Fitting a nanobody to a DUF1266 protein from Pasteurella testudinis

How does a binder cover an oily patch while satisfying the polar side chains around it? That is the problem posed by this mostly helical site on the DUF1266 domain-containing protein from Pasteurella testudinis. Aromatic rings lie among asparagines, a glutamine and charged groups, which need new partners when they lose their water. Every structure here is a prediction, and every effect on binding is judged from a computer's assessment of the interface, with nothing measured.

Target sequence: MLYSKTVQDFGYKTVNFKTKTNVAGFDIIRFIWVARSSFTLGYIPEENVRNALWNAAQFIAASYESWEQLGYSYLVTFLNWNLTSNYDESTYSYITERVTAINQLFSESNSPLKGTSLDILRTIIEKELADNNKQDSII

Starting nanobody: QVQLQESGGGLVQAGGSLRLSCAASGSDLGTQLFGWYRQAPGKQREFVAISFVGLTNYAGSVKGRFTISRDNAKNTVYLQMNSLEPEDTAVYYCNVVEYRKAYWGQGTQVTVSA

The two are predicted to dock like this:
């Protein structure tokens, strides 16, 4: 029955989202990890990693209403990947650990997500783009 | 400097289809973030669709009816619009974002009659 289980069955909070959650969260987070790792290892220059991360942030801000919806989008694909093979107790434990880690990211006092929201991120992005385009349009 | 030109707009009856194109010049469309936005008379410009590294997302009002795609060999981004409704009437703009600067086309008018 593990194949029929949901991320809520592994302890993720059920959150009513206004929009249907896409399945891109796993891939976009892996993209961010690869971009940062590529910079750290010296494969790409700083400008390229900053541009890649800025574009990833814009995709996330356009795609999700909250950090929790991004987390849900990530875990749906993560669960599906781990359930495509034979189930055992180590698979269950592994999924549960990842769900627990994600929940802690939302709740811990030293989390970088504390005091932030995707609405704040959207406001920052919109202002930055408007300021840059306004400057060029005047010229 | 990136230049973007939309085309493919026009007048269409409700239920009909259009395909918008956005041709780029002055930069390789190997840039990673593309979008479509629209602005109806008297309204703010609103998000329609975005594509980034093969991932896509859509505004709820168009999901299932619109499809964003790209052809890198032709340096062109597309928006396939099916099951059009009068509420889809707007000027449609394509957008490319490189770092902190957005490039916009001049827009193409889409008018959907009842």
């Amino acid at each position: 029955m593990l194949y029929s289980k949901t991320v809520q069955d592994f302890g993720y909070k059920t959150v009513n989202f206004k929009t249907k959650t896409n399945v891109a969260g796993f891939d976009i987070i892996r993209f961010i990890w690869v971009a940062r790792s590529s910079f750290t290892l010296g494969y790409i220059p700083e400008e390229n990693v900053r541009n890649a991360l800025w574009n990833a942030a814009q995709f996330i801000a356009a795609s999700y209403e909250s950090w929790e919806q991004l987390g849900y989008s990530y875990l749906v694909t993560f669960l599906n990947w781990n359930l495509t093979s034979n189930y055992d107790e180590s698979t269950y434990s592994y999924i549960t650990e990842r769900v627990t880690a994600i929940n802690q990211l939302f709740s811990e006092s030293n989390s970088p997500l504390k005091g932030t929201s995707l609405d704040i991120l959207r406001t920052i992005i919109e202002k930055e783009l408007a300021d840059n385009n306004k400057q060029d349009s005047i010229i | 400097q990136v230049q973007l030109q939309e085309s493919g707009g026009g007048l269409v009856q409700a239920g009909g289809s259009l395909r918008l194109s956005c041709a780029a010049s002055g930069s390789d469309l190997g840039t990673q973030l593309f979008g479509w936005y629209r602005q109806a008379p008297g309204k703010q410009r609103e998000f329609v669709a975005i594509s980034f590294v093969g991932l896509t997302n859509y505004a709820g009002s168009v999901k299932g009816r619109f499809t964003i795609s790209r052809d890198n060999a032709k340096n062109t981004v597309y928006l396939q619009m099916n099951s059009l409704e009068p509420e889809d009437t707007a000027v449609y703009y394509c957008n490319v974002v490189e770092y902190r600067k957005a490039y916009w086309g001049q827009g193409t008018q889409v008018t959907v009659s009842a």

Numbering runs sequentially along each chain and follows no antibody scheme. At the start, the binder's CDR2 loop covers the target's I28, F31 and F59, CDR1 rests against target N55 and Q58, and CDR3 reaches target W54, E128 and D136. Each mutant is made from, and compared with, the best sequence so far, called the working design.

1. The first mutant combines L33F in CDR1 with V53L and L55V in CDR2, and it ranks far worse. Originally, L33 lies against the target's N55 and Q58, V53 against its F31, and L55 against its A24, D27, I28 and F59. The mutant cannot be placed reliably on the target, so there are no new contacts to inspect, and no one replacement can be blamed.

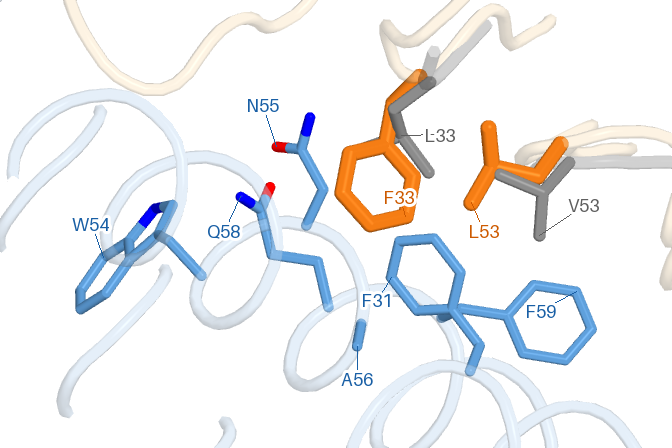
L33F and V53L are overlaid on the earlier pose near target F31, N55, Q58 and F59, with old side chains gray, new ones orange and target residues blue. Each close-up shows one of several predicted models, with close polar atoms joined by dashes; a bond that most other predictions lack is treated as absent in the text.

2. With L33P alone in CDR1, the design ranks about the same. Proline's compact ring touches target N55 and Q58, as leucine does. Farther off, binder R100 stops packing against target E128, and binder K101 loses its contact and salt bridge with target D136. The starting sequence remains the working design.

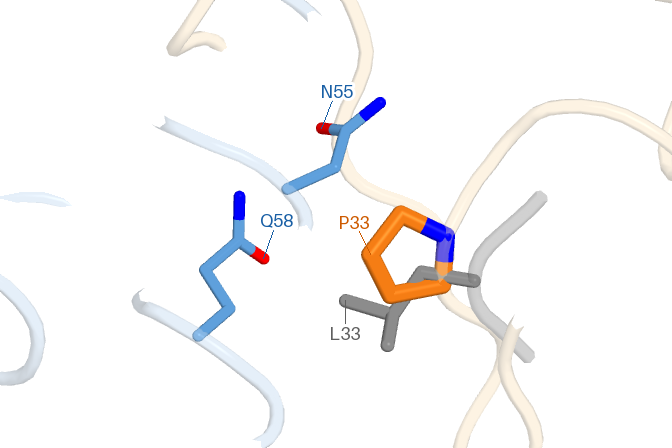
L33P is shown beside target N55 and Q58.

3. V53L, by itself in CDR2, ranks worse. Both side chains rest on target F31, so the extra carbon finds no new partner, and the salt bridge from binder K101 to target D136 disappears. The shorter valine may fit this spot more comfortably, and it stays.

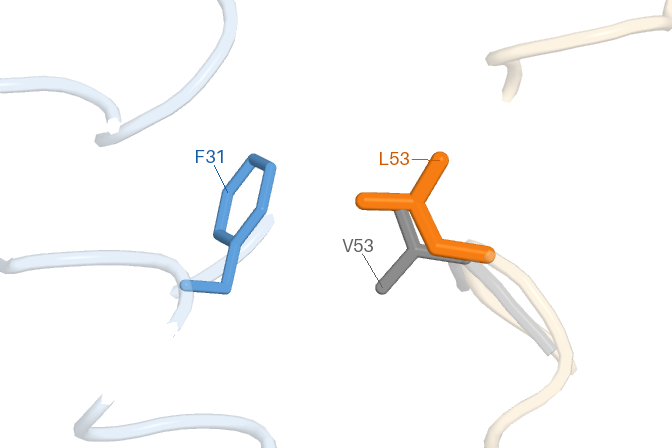
V53L is shown next to target F31.

4. The CDR3 replacement K101R leaves the ranking essentially unchanged. Lysine forms a salt bridge with target D136, whereas arginine hydrogen-bonds to the backbone of target N132 and leans on N133 and K134. Binder R100 also ends up near the target's R50, another positive charge. Gains and losses plausibly cancel, and lysine is retained.

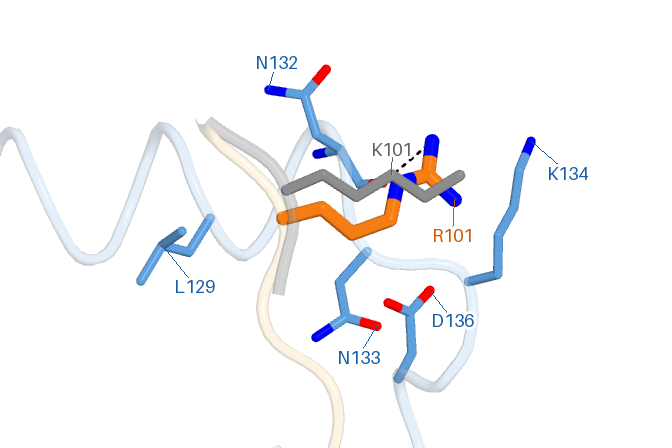
K101R appears with target N132, N133, K134 and D136.

5. Together, F52I and T56E in the CDR2 region and A102L in CDR3 rank far worse. In the working design, F52 nestles among target I28, F31, N55, A56 and F59, T56 grazes target N22 and F59, and the A102 backbone hydrogen-bonds to target N133. No dependable pose emerges for the mutant. Losing such a well-surrounded ring could be costly, but the other two replacements might matter as much.

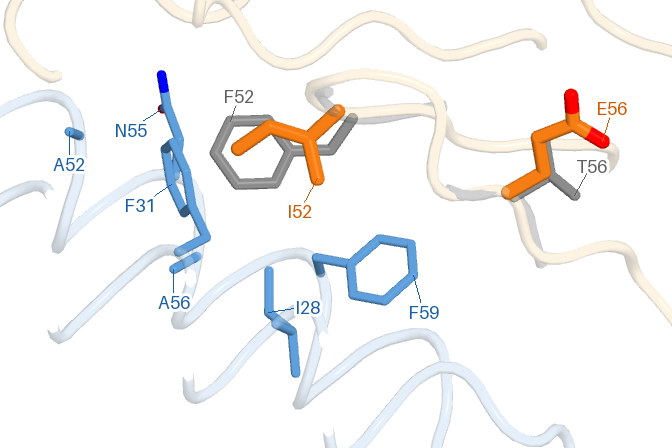
F52I and T56E are drawn with target I28, F31, N55 and F59.

6. R100S, a single replacement in CDR3, ranks far worse. Arginine lies against target W54, makes a salt bridge with target E128 and uses its backbone to hydrogen-bond to target N132. With serine, the binder's placement becomes uncertain. So short a side chain probably cannot both cover the tryptophan and reach a polar partner.

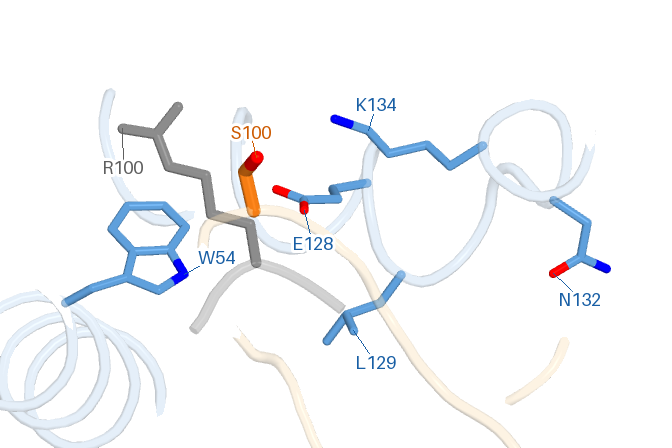
R100S is shown among target W54, E128 and N132.

7. Combining L55M in CDR2 with V97N and Y99N in CDR3 gives a mutant that ranks better. Flexible methionine keeps leucine's contacts with target A24, D27, I28 and F59. Where valine packs against target Q58, N97 only brushes that residue and the target's N55 and L129. Y99 rests on target R50 and N51, with backbone hydrogen bonds to target N51 and W54, while N99 touches just N51 and bonds to it through its side chain. Binder R100 also comes near the like-charged target R50. The benefit cannot be assigned to one replacement, and all three enter the working design.

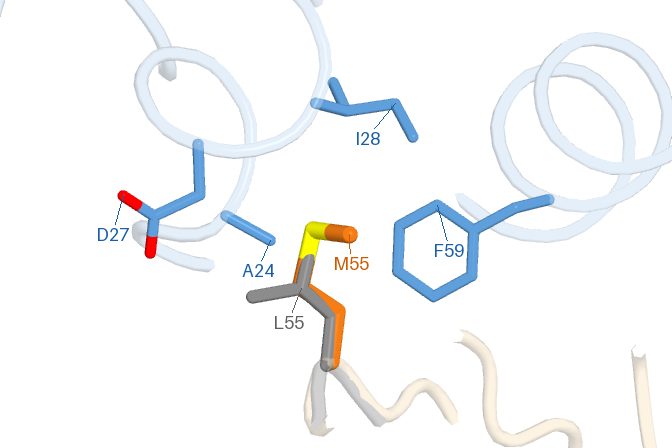
L55M is shown with target A24, D27, I28 and F59.

8. N57Y in CDR2 ranks worse. Asparagine hydrogen-bonds to target N22 and the backbone of target A62, whereas tyrosine merely lies against the target's A62 and S63. Elsewhere, binder N99 switches from its side chain to its backbone to bond with target N51. The small amide seems better matched to this polar edge than a bulky ring.

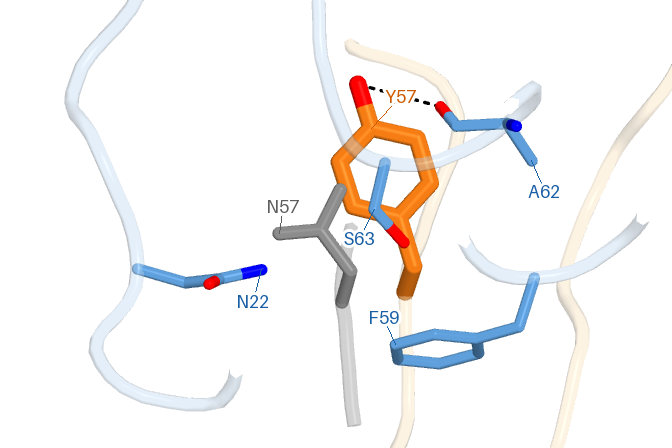
N57Y appears beside target N22, F59, A62 and S63.

9. Back in CDR1, the L33M mutant ranks worse. Methionine meets target N55, Q58 and F59, just as leucine now does. Binder W104 gains contact with target N133, and binder R100 is no longer close to target R50. Neither shift looks harmful, so the contacts leave this result unexplained.

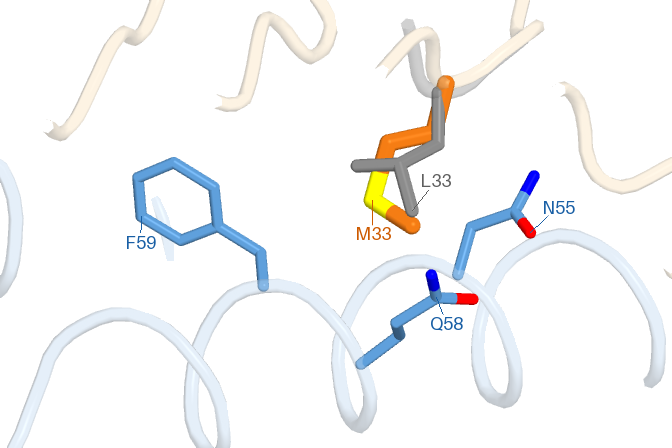
L33M is drawn with target N55, Q58 and F59.

10. A mutant carrying F52L in CDR2 plus N99R and K101R in CDR3 ranks about level with the working design. L52 keeps the ring's partners except target I28, and binder M55 picks up target F31. R99 trades a side-chain hydrogen bond to target N51 for a backbone one and adds a salt bridge to target E47, while R101 preserves the bridge to target D136. Position 52 can apparently do without an aromatic ring in this company, but none of the replacements is kept.

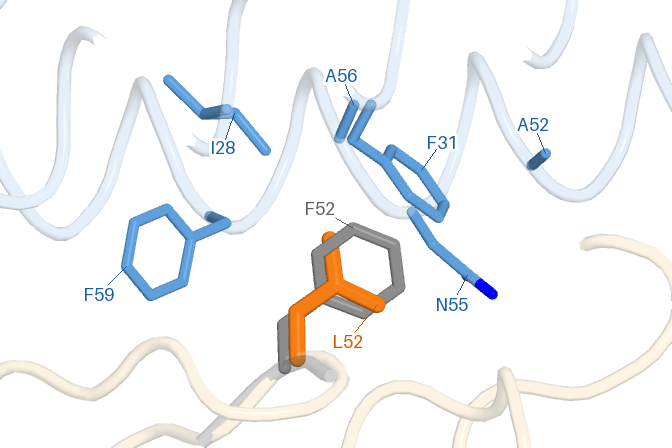
F52L is shown among target I28, F31, N55, A56 and F59.

11. With R100N in CDR3, the design ranks worse. Arginine covers target W54 and makes a backbone hydrogen bond to target N132, although it sits near the positive target R50. Asparagine offers only a backbone hydrogen bond to target N51. Removing the possible repulsion does not seem to make up for the lost contacts.

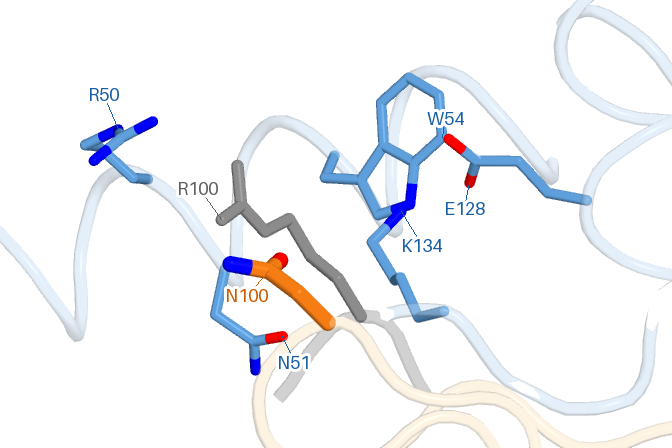
R100N appears with target R50, N51, W54 and E128.

12. T31V, F52H and R100K, one in each CDR, together rank far worse. Beforehand, T31 skims target N55, F52 fills the patch around target F31 and F59, and R100 lies on target W54. The mutant has no trustworthy pose. Histidine may be too polar for that patch, and lysine lacks arginine's flat end group, but their effects cannot be separated from each other or from T31V.

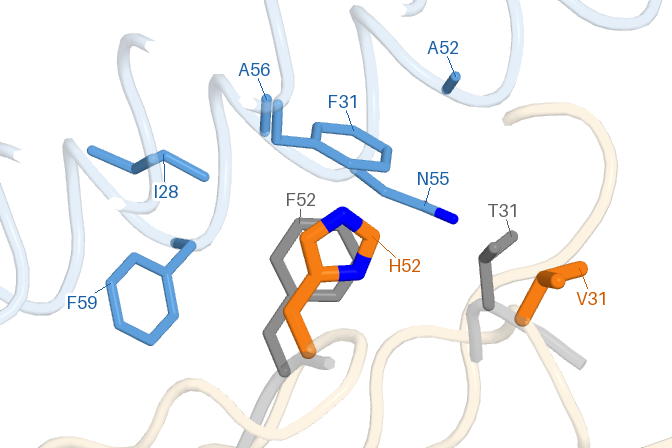
F52H and T31V are shown near target I28, F31, N55 and F59.

13. I50L in CDR2 makes little difference to the ranking. Isoleucine touches target F59 and A62, while leucine keeps only F59, which binder N57 now also contacts. Either hydrophobic shape appears acceptable, and the working design keeps isoleucine.

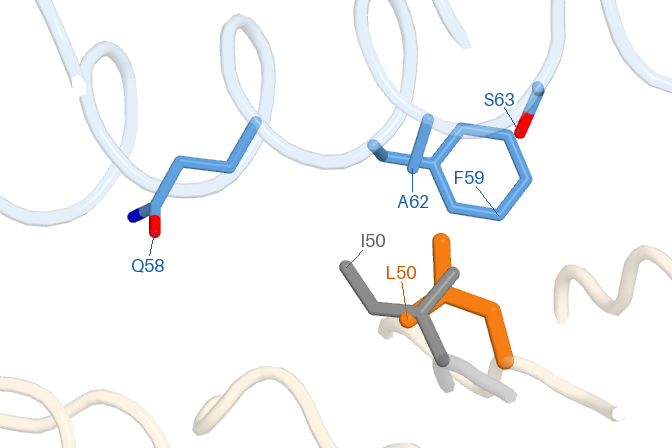
I50L is drawn beside target Q58, F59, A62 and S63.

14. L33P is tried again in CDR1, now alongside M55, N97 and N99, and it ranks better. Proline holds on to target N55 and Q58 but gives up leucine's contact with target F59, so added packing is not the explanation. Its ring restricts the backbone, perhaps in a way that pays off only with the newer residues, since the same replacement is neutral in mutant 2. P33 joins the working design.

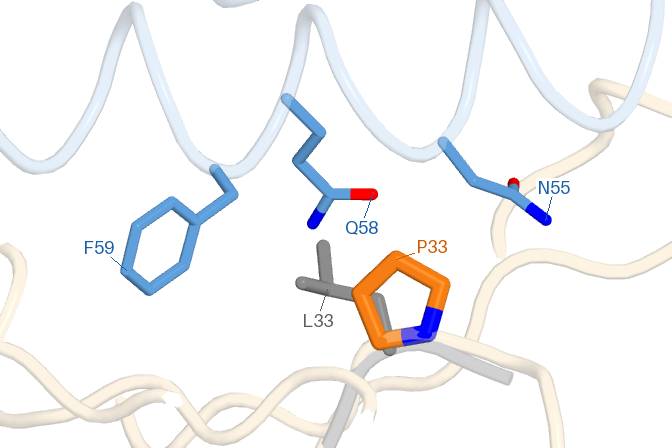
L33P is shown with target N55, Q58 and F59.

15. At the same position, P33T ranks worse. Threonine retains the contacts with target N55 and Q58 and adds hydrogen bonds to N55. Elsewhere, binder N57 gains target F59 and binder N99 bonds to target N51, but binder F52 loses target I28. New hydrogen bonds must repay the cost of displacing water, and these may not compensate for giving up proline's shape.

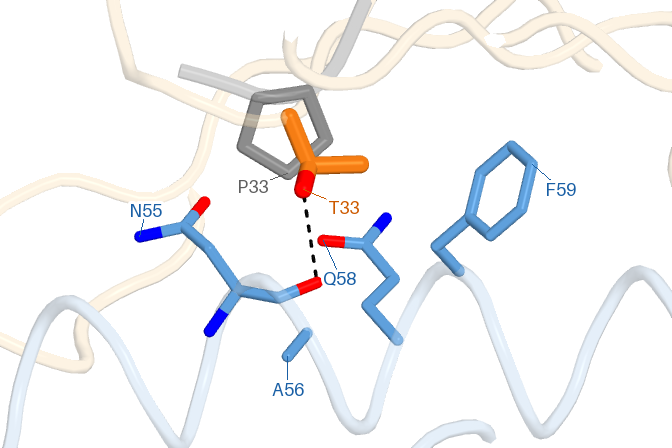
P33T appears next to target N55, A56, Q58 and F59.

16. The CDR3 mutant R100L ranks far worse. In the current working design, arginine rests against target N51 and W54 and hydrogen-bonds to N51 through its side chain. Leucine touches both but can bond only through its backbone. This suggests that oily contact alone is insufficient here, although the modest change in contacts hardly accounts for so large a drop.

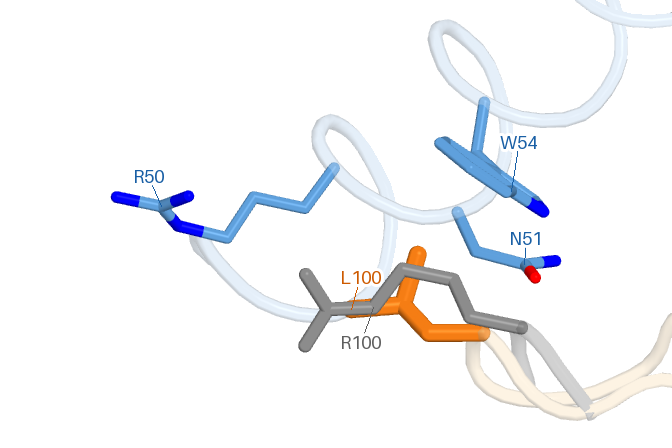
R100L is drawn with target R50, N51 and W54.

17. After N97A in CDR3, the design ranks much as before. Asparagine's hydrogen bond to target Q58 is gone, and alanine makes only glancing contact with target W54, N55 and Q58. That bond appears to contribute little overall, though with nothing gained, N97 stays.

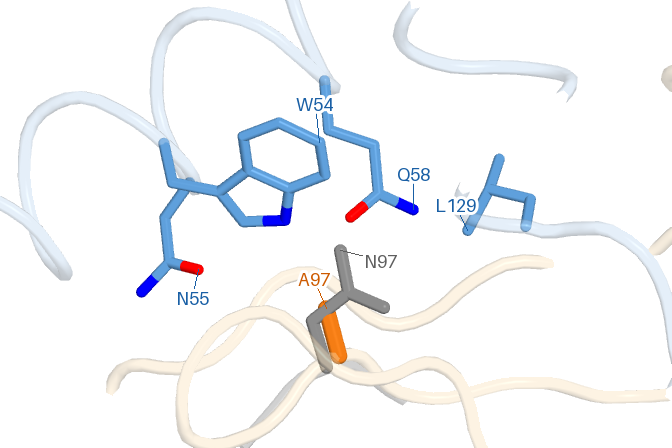
N97A is shown among target W54, N55, Q58 and L129.

18. R100H in CDR3 ranks better. Histidine gives up arginine's contacts with target N51 but stays on W54, touches and hydrogen-bonds to target E128, and makes a backbone hydrogen bond to target N132. Elsewhere, the backbone of binder T31 bonds to target N55, framework K63 meets target K20, and binder F47 leaves target A62. A flat, polar, usually neutral ring may suit a spot flanked by tryptophan and both kinds of charge. H100 is carried forward.

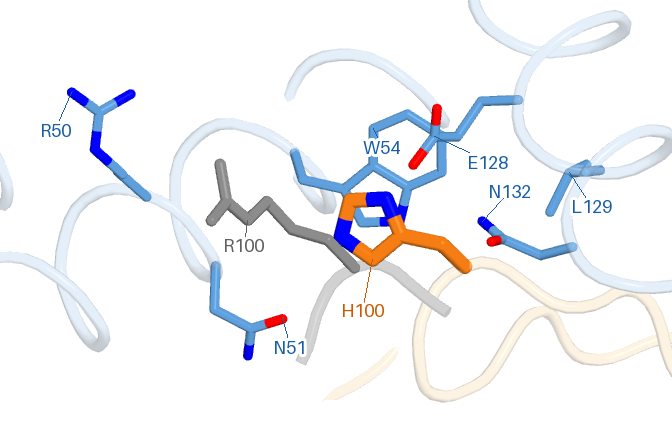
R100H appears with target R50, N51, W54, E128 and N132.

The best design overall is mutant 18, which carries L33P, L55M, V97N, Y99N and R100H. It ranks far better than the starting nanobody, and its interface is predicted with confidence.

Final nanobody: QVQLQESGGGLVQAGGSLRLSCAASGSDLGTQPFGWYRQAPGKQREFVAISFVGMTNYAGSVKGRFTISRDNAKNTVYLQMNSLEPEDTAVYYCNVNENHKAYWGQGTQVTVSA

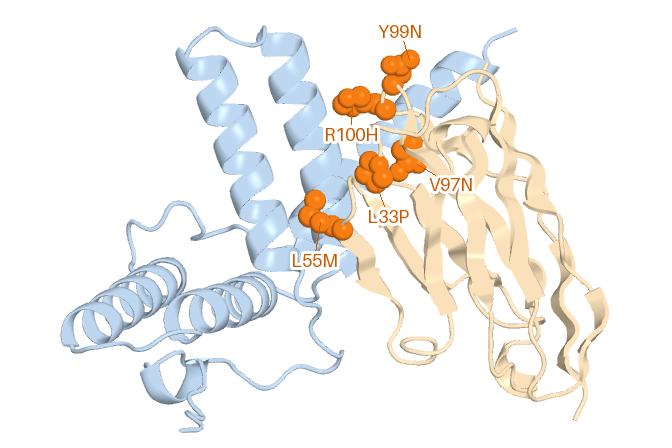
The final complex shows the target in pale blue and the binder in pale orange, with side chains that differ from the start as orange spheres.

So what does this target want? The predictions favor a hydrophobic CDR2, with the binder's I50, F52, V53 and M55 spread over the target's I28, F31 and F59. Leucine is tolerated at binder position 50, and at 52 in one combination, but valine is preferred at 53. At the edge of this patch, binder N57 supplies a small hydrogen-bonding side chain for target N22, a job tyrosine does not do.

In CDR1, the predictions favor proline at position 33 against target N55 and Q58, once M55, N97 and N99 are present. Those three are supported only as a group, and alanine does about as well at 97.

In CDR3, position 100 appears to need a flat, polar side chain large enough to lie on target W54 while hydrogen-bonding nearby, with histidine ahead of arginine. Next to it, lysine or arginine at 101 suits the region around target D136, and the backbone of binder A102 bonds to target N133. For better predicted binding, avoid serine, asparagine or leucine at 100 and methionine or threonine at 33, and do not assume that an extra hydrogen bond or salt bridge will help.